The target is a carboxymuconolactone decarboxylase family protein.

Target sequence: MQTQTTPHTRLASRDVKKLAPGLYPAVVALGDAAEAASLNEALIALVNLRVSQINGCAYCVQMHMTDGLKLGVPPEKLTLVVTWREAGIFSPREEAALAWAEELTLIAQHHVPDAAWEAARAEFTERELVGLTAAINAINVWNRIAVSFRNAPEI

Starting binder sequence: GRRISVEKQRMLEEALDALQNGDFDRDELAYYEIAYEMVRRDARDREFRRQFKEAADRMLAALA

Modelled complex:
């Protein structure tokens, strides 16, 4: 049984499962579609962590920090992903994925300009970019569910 | 690499835990049926699959 030690929950996971039993499975299926592109697990962990930071999802930040550590991502990469543009430790491919993730997450700010597309295509094939896009969309949906229903992390 | 997302793995692990502890009710049946189908289709760990099947069968019997 999960305990809550932060602000009160609006709808607990148990309530959501009863009200819409297919909701969590649908988001899982979106993430499954991303795996067809066979993207590197460590790359996806960095993307998930960064997107969760942007959306302010404490639950997902904790989950993806833990996952990144289990995958062997160096702690400094996890710590510095919030400032990836200036950190100097991310590969061009990692930077392209993070940039794409930020543009999609903050889509209303720039509407994914041509320059963002061109930068992504420099490092990812069309198949890879479609999969990365699916993964980014999946984490955004998870973030929105957790934040809107105030599902705080278990600490 | 890993073929199951951390969210999928967490969902299925939490479902197994709830099923094993009897922490479910009739209103949750549809959710656990969906989770069971995902395990049948996608889980690669033989012991996890076996445990999930056993727990799900017990839930179905208890709610029958």
């Amino acid at each position: 049984m999960q305990t809550q030690t932060t602000p009160h929950t609006r709808l607990a996971s148990r309530d959501v499962k009863k009200l819409a039993p297919g909701l969590y499975p649908a988001v899982v299926a979106l993430g499954d579609a991303a795996e067809a592109a066979s993207l590197n697990e460590a790359l996806i962990a960095l993307v998930n962590l960064r997107v969760s930071q942007i959306n302010g999802c404490a639950y997902c930040v904790q989950m993806h920090m833990t996952d990144g550590l289990k995958l062997g991502v160096p702690p400094e990469k996890l710590t510095l992903v919030v400032t990836w543009r200036e950190a100097g430790i991310f590969s061009p491919r990692e930077e392209a994925a993070l940039a794409w993730a930020e543009e999609l997450t903050l889509i209303a700010q720039h509407h994914v300009p041509d320059a963002a597309w061109e930068a992504a295509r420099a490092e990812f094939t069309e198949r890879e970019l479609v999969g990365l896009t699916a993964a980014i969309n999946a984490i955004n949906v998870w973030n929105r569910i957790a934040v809107s229903f105030r599902n705080a992390p278990e600490i | 690499g890993r073929r199951i997302s951390v969210e999928k793995q967490r969902m299925l692990e939490e479902a197994l835990d709830a099923l094993q502890n009897g922490d479910f009710d009739r209103d949750e049946l549809a959710y656990y049926e969906i989770a069971y189908e995902m395990v049948r289709r996608d889980a690669r760990d033989r012991e996890f699959r076996r445990q999930f099947k056993e727990a799900a069968d017990r839930m179905l019997a208890a709610l029958a």

All structures and effects on binding described here are computed predictions, not measurements.

## Variant 1: E7A

E7A, in the binder's first helix, is predicted to bind more tightly than the starting design. Glu7 lies against the target's Met63 and Trp142 and hydrogen-bonds to its His64, whereas Ala7 only grazes target Val28 and Trp142.

The neighboring contacts rearrange. Binder Arg3 and Arg10 gain salt bridges to target Glu35 and Asp67 respectively, and binder Ser5 settles against Glu35. Binder Val6 loses its packing on target Met63 and Asp67, as does binder Lys8 on target Asp32. Removing a long, charged side chain from a largely hydrophobic spot probably lets the helix seat better. This variant becomes the parent sequence.

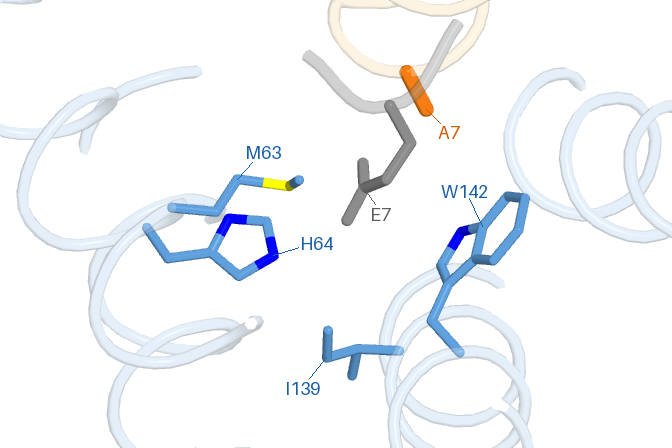
E7A beside target Met63, His64, Ile139 and Trp142, with the old side chain in gray, the new one in orange and target residues in blue. Throughout, dashed lines are the polar contacts of just the one model drawn; the discussion ignores those that don't recur across predictions.

## Variant 2: D25T

With D25T, in the loop between the first two helices, the binder underperforms the parent sequence in silico. Asp25 forms salt bridges with the target's Arg14 and Lys18, which the neutral threonine hardly contacts. Binder Asp27 picks up a bridge to Lys18, but this apparently cannot replace a carboxylate placed to serve both basic residues.

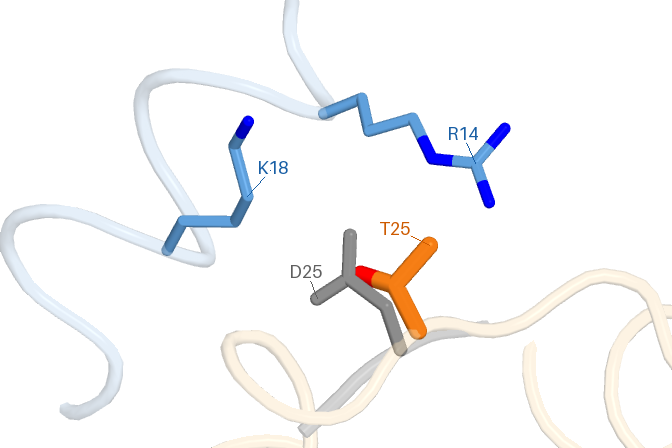
D25T with target Arg14 and Lys18.

## Variant 3: Y31D

The second-helix mutation Y31D is predicted to make binding far weaker. Tyr31 spreads across the target's Lys17, Pro21 and Pro25, a surface whose proline rings suit an aromatic partner. With aspartate, the binder cannot be placed reliably on the target, so there are no new contacts to interpret. A small, charged side chain is probably a poor cover for this nonpolar patch.

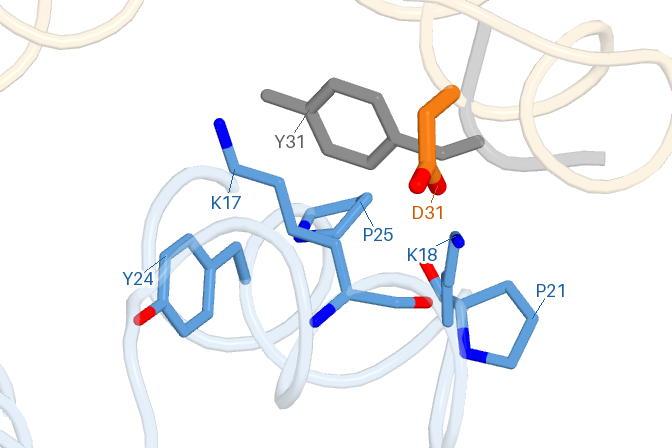
Y31D with target Lys17, Lys18, Pro21, Tyr24 and Pro25.

## Variant 4: R3M

R3M, in the binder's N-terminal loop, leaves predicted binding about the same. Arg3 forms a salt bridge with target Glu35, while methionine only brushes that residue. The bridge therefore seems to contribute little, even though it appears along with the gain from E7A. The parent sequence keeps Arg3.

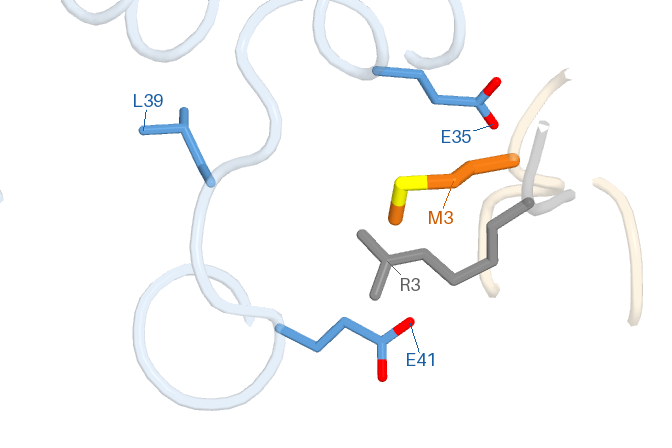
R3M with target Glu35, Leu39 and Glu41.

## Variant 5: M11V

The variant carrying M11V, in the first helix, is predicted to bind more weakly. Met11 reaches both Pro25 and Val28 of the target, but the shorter valine keeps only Val28. The bridge from binder Arg3 to target Glu35 also goes. Reduced hydrophobic coverage is the likelier cause, and valine's lower helix propensity may add to it.

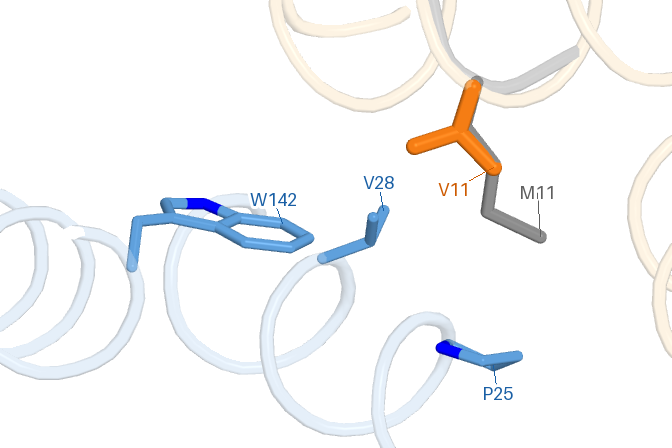
M11V with target Pro25, Val28 and Trp142.

## Variant 6: A56V

A56V, in the third helix, underperforms in silico. Neither alanine nor valine makes a lasting contact with the target here, yet the interface shifts. Binder Ala7, Glu14 and Ile34 gain contacts with target Val28, Lys17 and Gly22 respectively. Meanwhile, binder Arg3 and Ser5 let go of target Glu35, and binder Asp25 loses its bridge to target Arg14. The branched side chain may alter how the binder's helices fit together, though the contacts do not establish this.

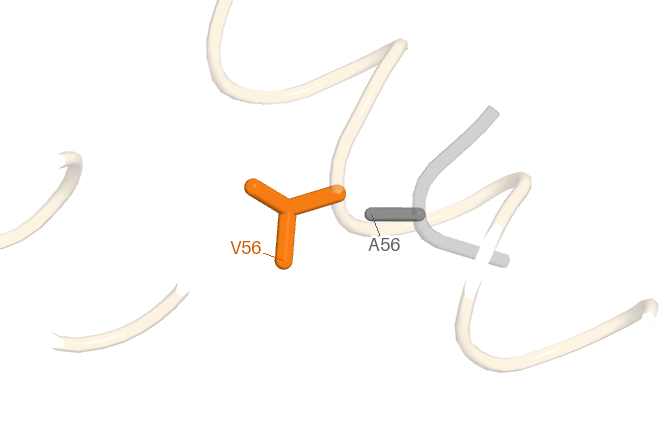
A56V, with no target residue near enough to be drawn.

## Variant 7: A7R

Placing arginine at position 7, A7R, gives weaker predicted binding than the parent sequence. Where alanine makes only glancing contact, Arg7 presses against the target's Met63 and Trp142, much as the original glutamate does. Binder Val6 returns to target Asp67, binder Arg3 and Ser5 lose target Glu35, and binder Met11 loses target Val28. Long side chains of either charge fare worse than alanine, which suggests that size is the problem.

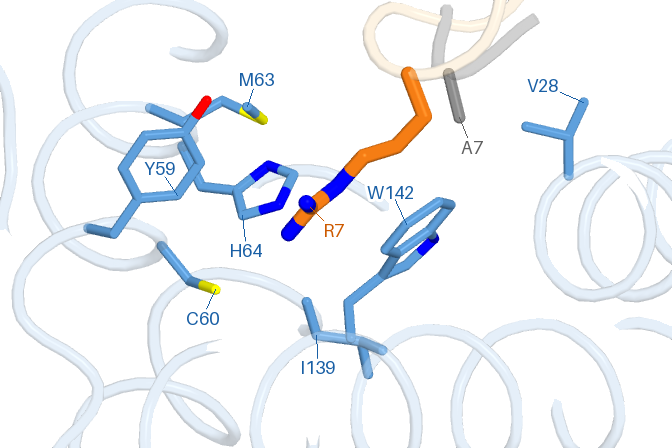
A7R among target residues including Val28, Tyr59, Met63, His64 and Trp142.

## Variant 8: D23E

D23E, in the loop after the first helix, performs on a par with the parent sequence in silico. The salt bridge from Asp23 to target Arg14 fades to a marginal contact, and binder Glu28 loses its packing against the same arginine. The bridge may be dispensable because binder Asp25 and Glu28 still pair with Arg14 and the loop's charge is unchanged. The mutation is not kept.

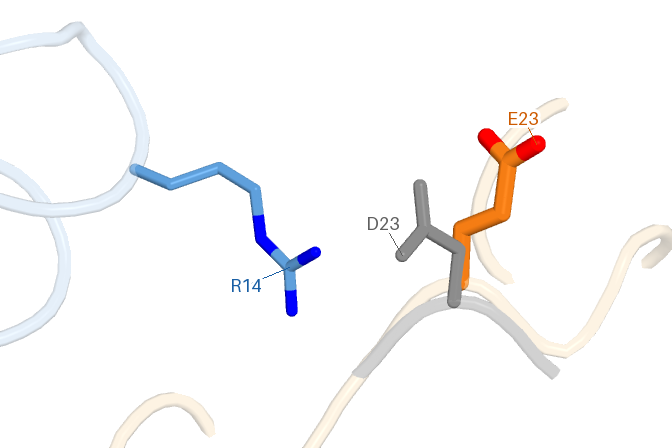
D23E with target Arg14.

## Variant 9: V6H

Predicted binding is essentially unchanged by V6H, in the first helix. Val6 only skims the target's Glu41 and Asp67, and histidine lies just as loosely near its Glu41 and Leu71, as expected for a position at the rim. Binder Arg3 loses its bridge to target Glu35 at no evident cost. Val6 stays.

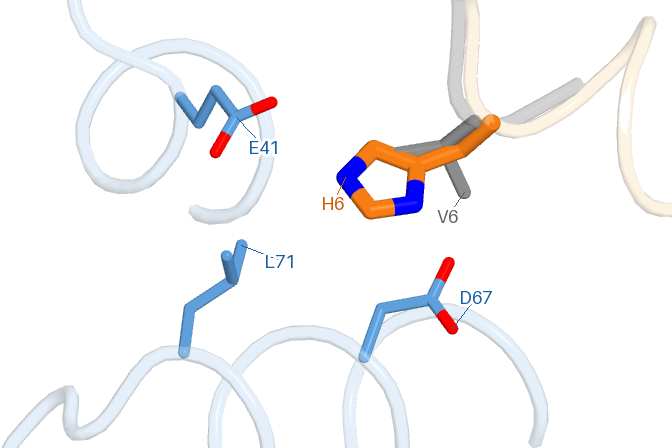
V6H with target Glu41, Asp67 and Leu71.

## Variant 10: E28Q

E28Q, in the second helix, is predicted to bind more weakly. Glu28 lies along the target's Arg14 and Lys18 and forms a salt bridge with Arg14. Glutamine makes only faint contact with target Arg14 and Lys17. Binder Asp25 also loses its bridge to Lys18, while binder Tyr31 gains contact with target Tyr24. Since glutamine is nearly the same size as glutamate, the missing negative charge is the likely cause.

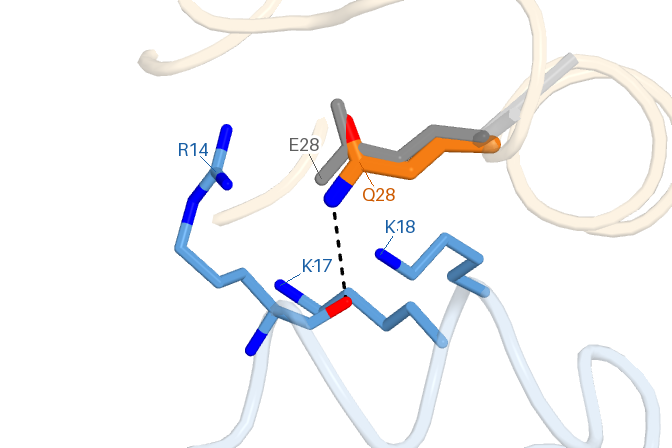
E28Q with target Arg14, Lys17 and Lys18.

## Variant 11: D25W

The loop variant D25W underperforms by a wide margin in silico. Aspartate's salt bridges to target Arg14 and Lys18 vanish, and tryptophan scarcely meets Arg14. Farther away, binder Arg3 loses target Glu35 and binder Met11 loses target Val28. Threonine and tryptophan both remove the charge, and the larger penalty here may come from bulk that also disturbs how the binder sits.

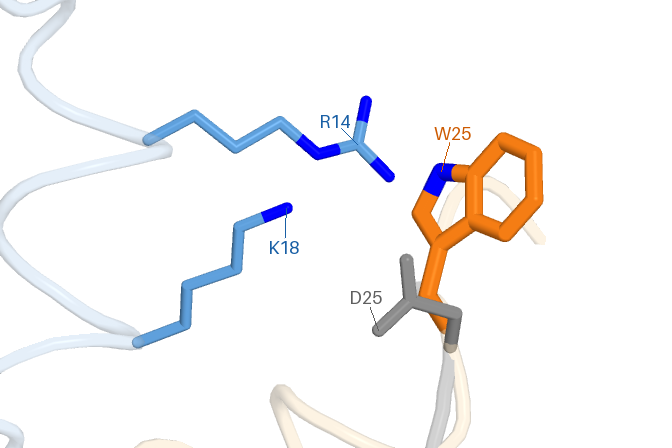
D25W with target Arg14 and Lys18.

## Variant 12: R3K

R3K makes no appreciable difference to predicted binding. Lysine preserves the positive charge, but it gives up arginine's bridge to target Glu35 and finds no stable partner. Together with R3M, this suggests that the N-terminal loop does not depend on that pairing. The parent sequence is unchanged.

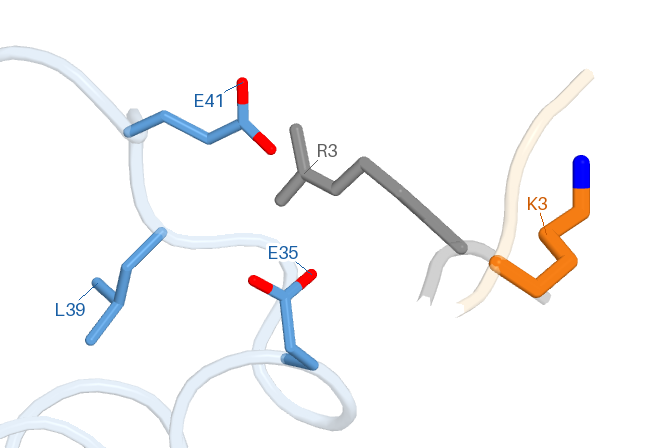
R3K with target Glu35, Leu39 and Glu41.

## Variant 13: R10I

Weaker binding is predicted for R10I, in the first helix. Arg10 rests against target Met63 and forms a salt bridge with target Asp67, and isoleucine retains only the Met63 contact. Binder Val6 and Ala7 gain packing on target Asp67 and Trp142 respectively, while binder Arg3 loses target Glu35 and binder Tyr31 loses target Pro25. Hydrophobic contact alone seems insufficient at a site that also offers an acid.

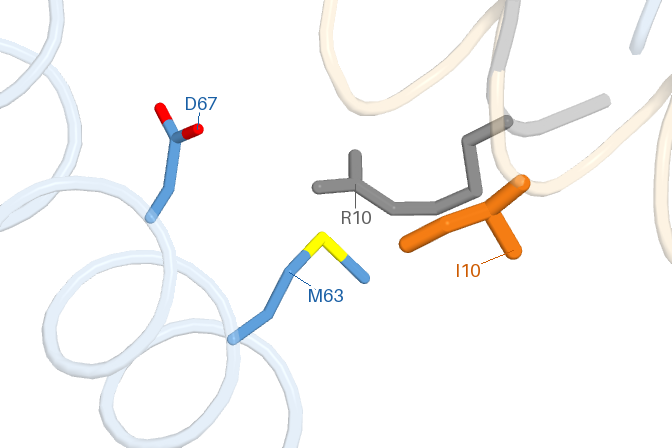
R10I with target Met63 and Asp67.

## Variant 14: L12F

L12F, in the first helix, outperforms the parent sequence in silico. Neither leucine nor phenylalanine consistently touches the target, and no contacts change elsewhere, so the interface does not explain the gain. One possibility is that the ring improves packing within the binder. The parent sequence now carries both E7A and L12F.

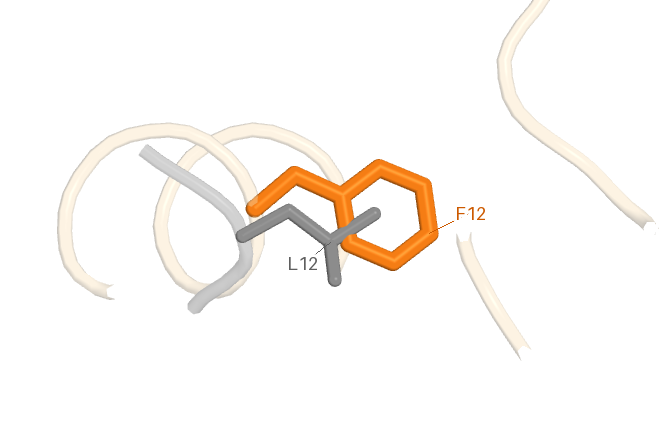
L12F, with no target residue near enough to be drawn.

## Variant 15: A30P

With A30P, in the second helix, the binder is predicted to bind about as tightly as the parent sequence. Alanine and proline both sit against target Pro21. Proline often disrupts helices, but it may be tolerated here because the position is near the start of one. Ala30 is retained.

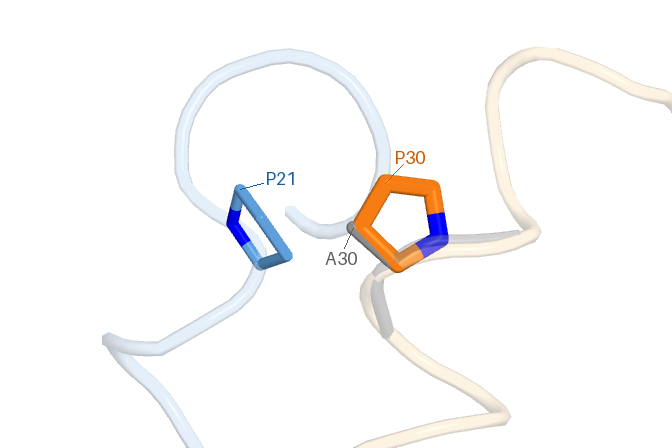
A30P with target Pro21.

## Variant 16: Y32F

In silico, the second-helix variant Y32F underperforms the parent sequence. Neither ring has a persistent target contact, so the contacts give no reason for the loss. The mutation removes only a hydroxyl group, which may help support the binder's own fold.

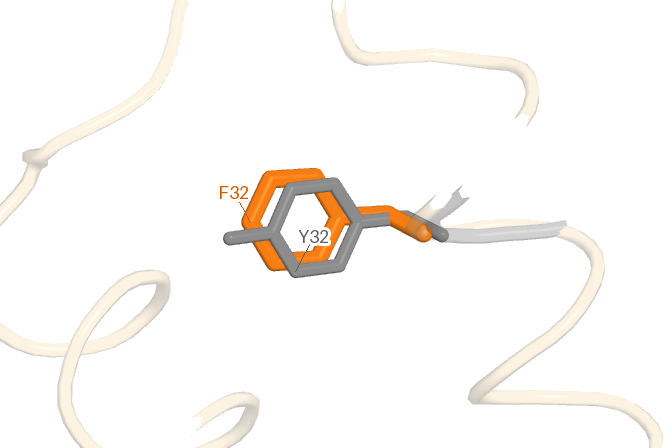
Y32F, with no target residue near enough to be drawn.

## Variant 17: R10Q

R10Q is predicted to bind more weakly than the parent sequence. Glutamine hydrogen-bonds to target Tyr59 but gives up arginine's packing on target Met63 and its bridge to Asp67. New contacts from binder Val6, Ala7 and Met38 to target Asp67, Trp142 and Val28 respectively do not compensate. Isoleucine and glutamine both lack the Asp67 salt bridge, making its loss the simplest explanation for both results.

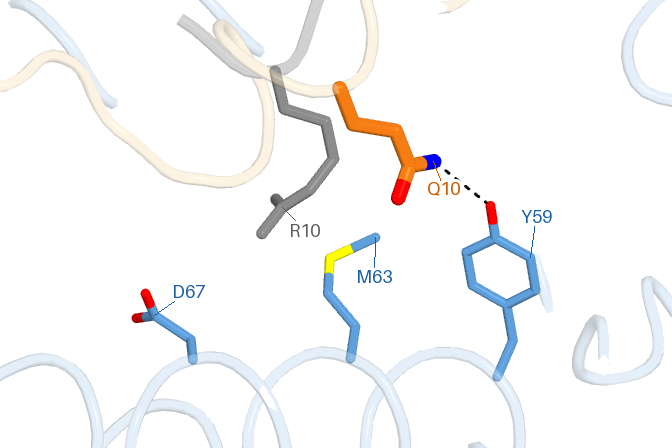
R10Q with target Tyr59, Met63 and Asp67.

## The final design and what the target favors

The best design carries E7A and L12F. It is predicted to bind far more tightly than the starting design, and its interface is modelled with confidence.

Final binder sequence: GRRISVAKQRMFEEALDALQNGDFDRDELAYYEIAYEMVRRDARDREFRRQFKEAADRMLAALA

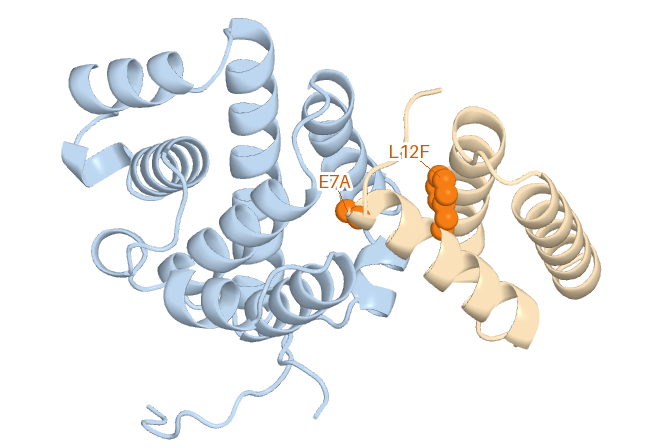
The final complex, with the target in pale blue, the binder in pale orange and the side chains changed by E7A and L12F as orange spheres.

The predictions favor a binder that covers the target's nonpolar Pro21, Pro25 and Val28 and matches the charges on either side. Binder Tyr31 and Met11 supply that cover, joined by Ala30, Ile34 and Met38. A broad aromatic ring at position 31 and a long hydrophobic side chain at 11 are preferred to the smaller replacements tried.

Opposite the target's Arg14 and Lys18, the predictions favor acidic side chains at binder positions 25 and 28. On the other side, they favor arginine at binder position 10, where it can both lie against target Met63 and pair with Asp67. Binder Lys8 also bridges to target Asp32, though no variant tests it. Position 7 does best when small, even though longer side chains touch more of the target there.

Binder positions 3, 6, 23 and 30 tolerate the mutations tried, without predicted gain. Positions away from the interface still matter, with Phe12, Tyr32 and Ala56 each preferred to the alternative tested. The changes to avoid are long side chains at 7, neutral ones at 10, 25 or 28, and above all a bulky uncharged residue at 25 or a small acid in place of the ring at 31.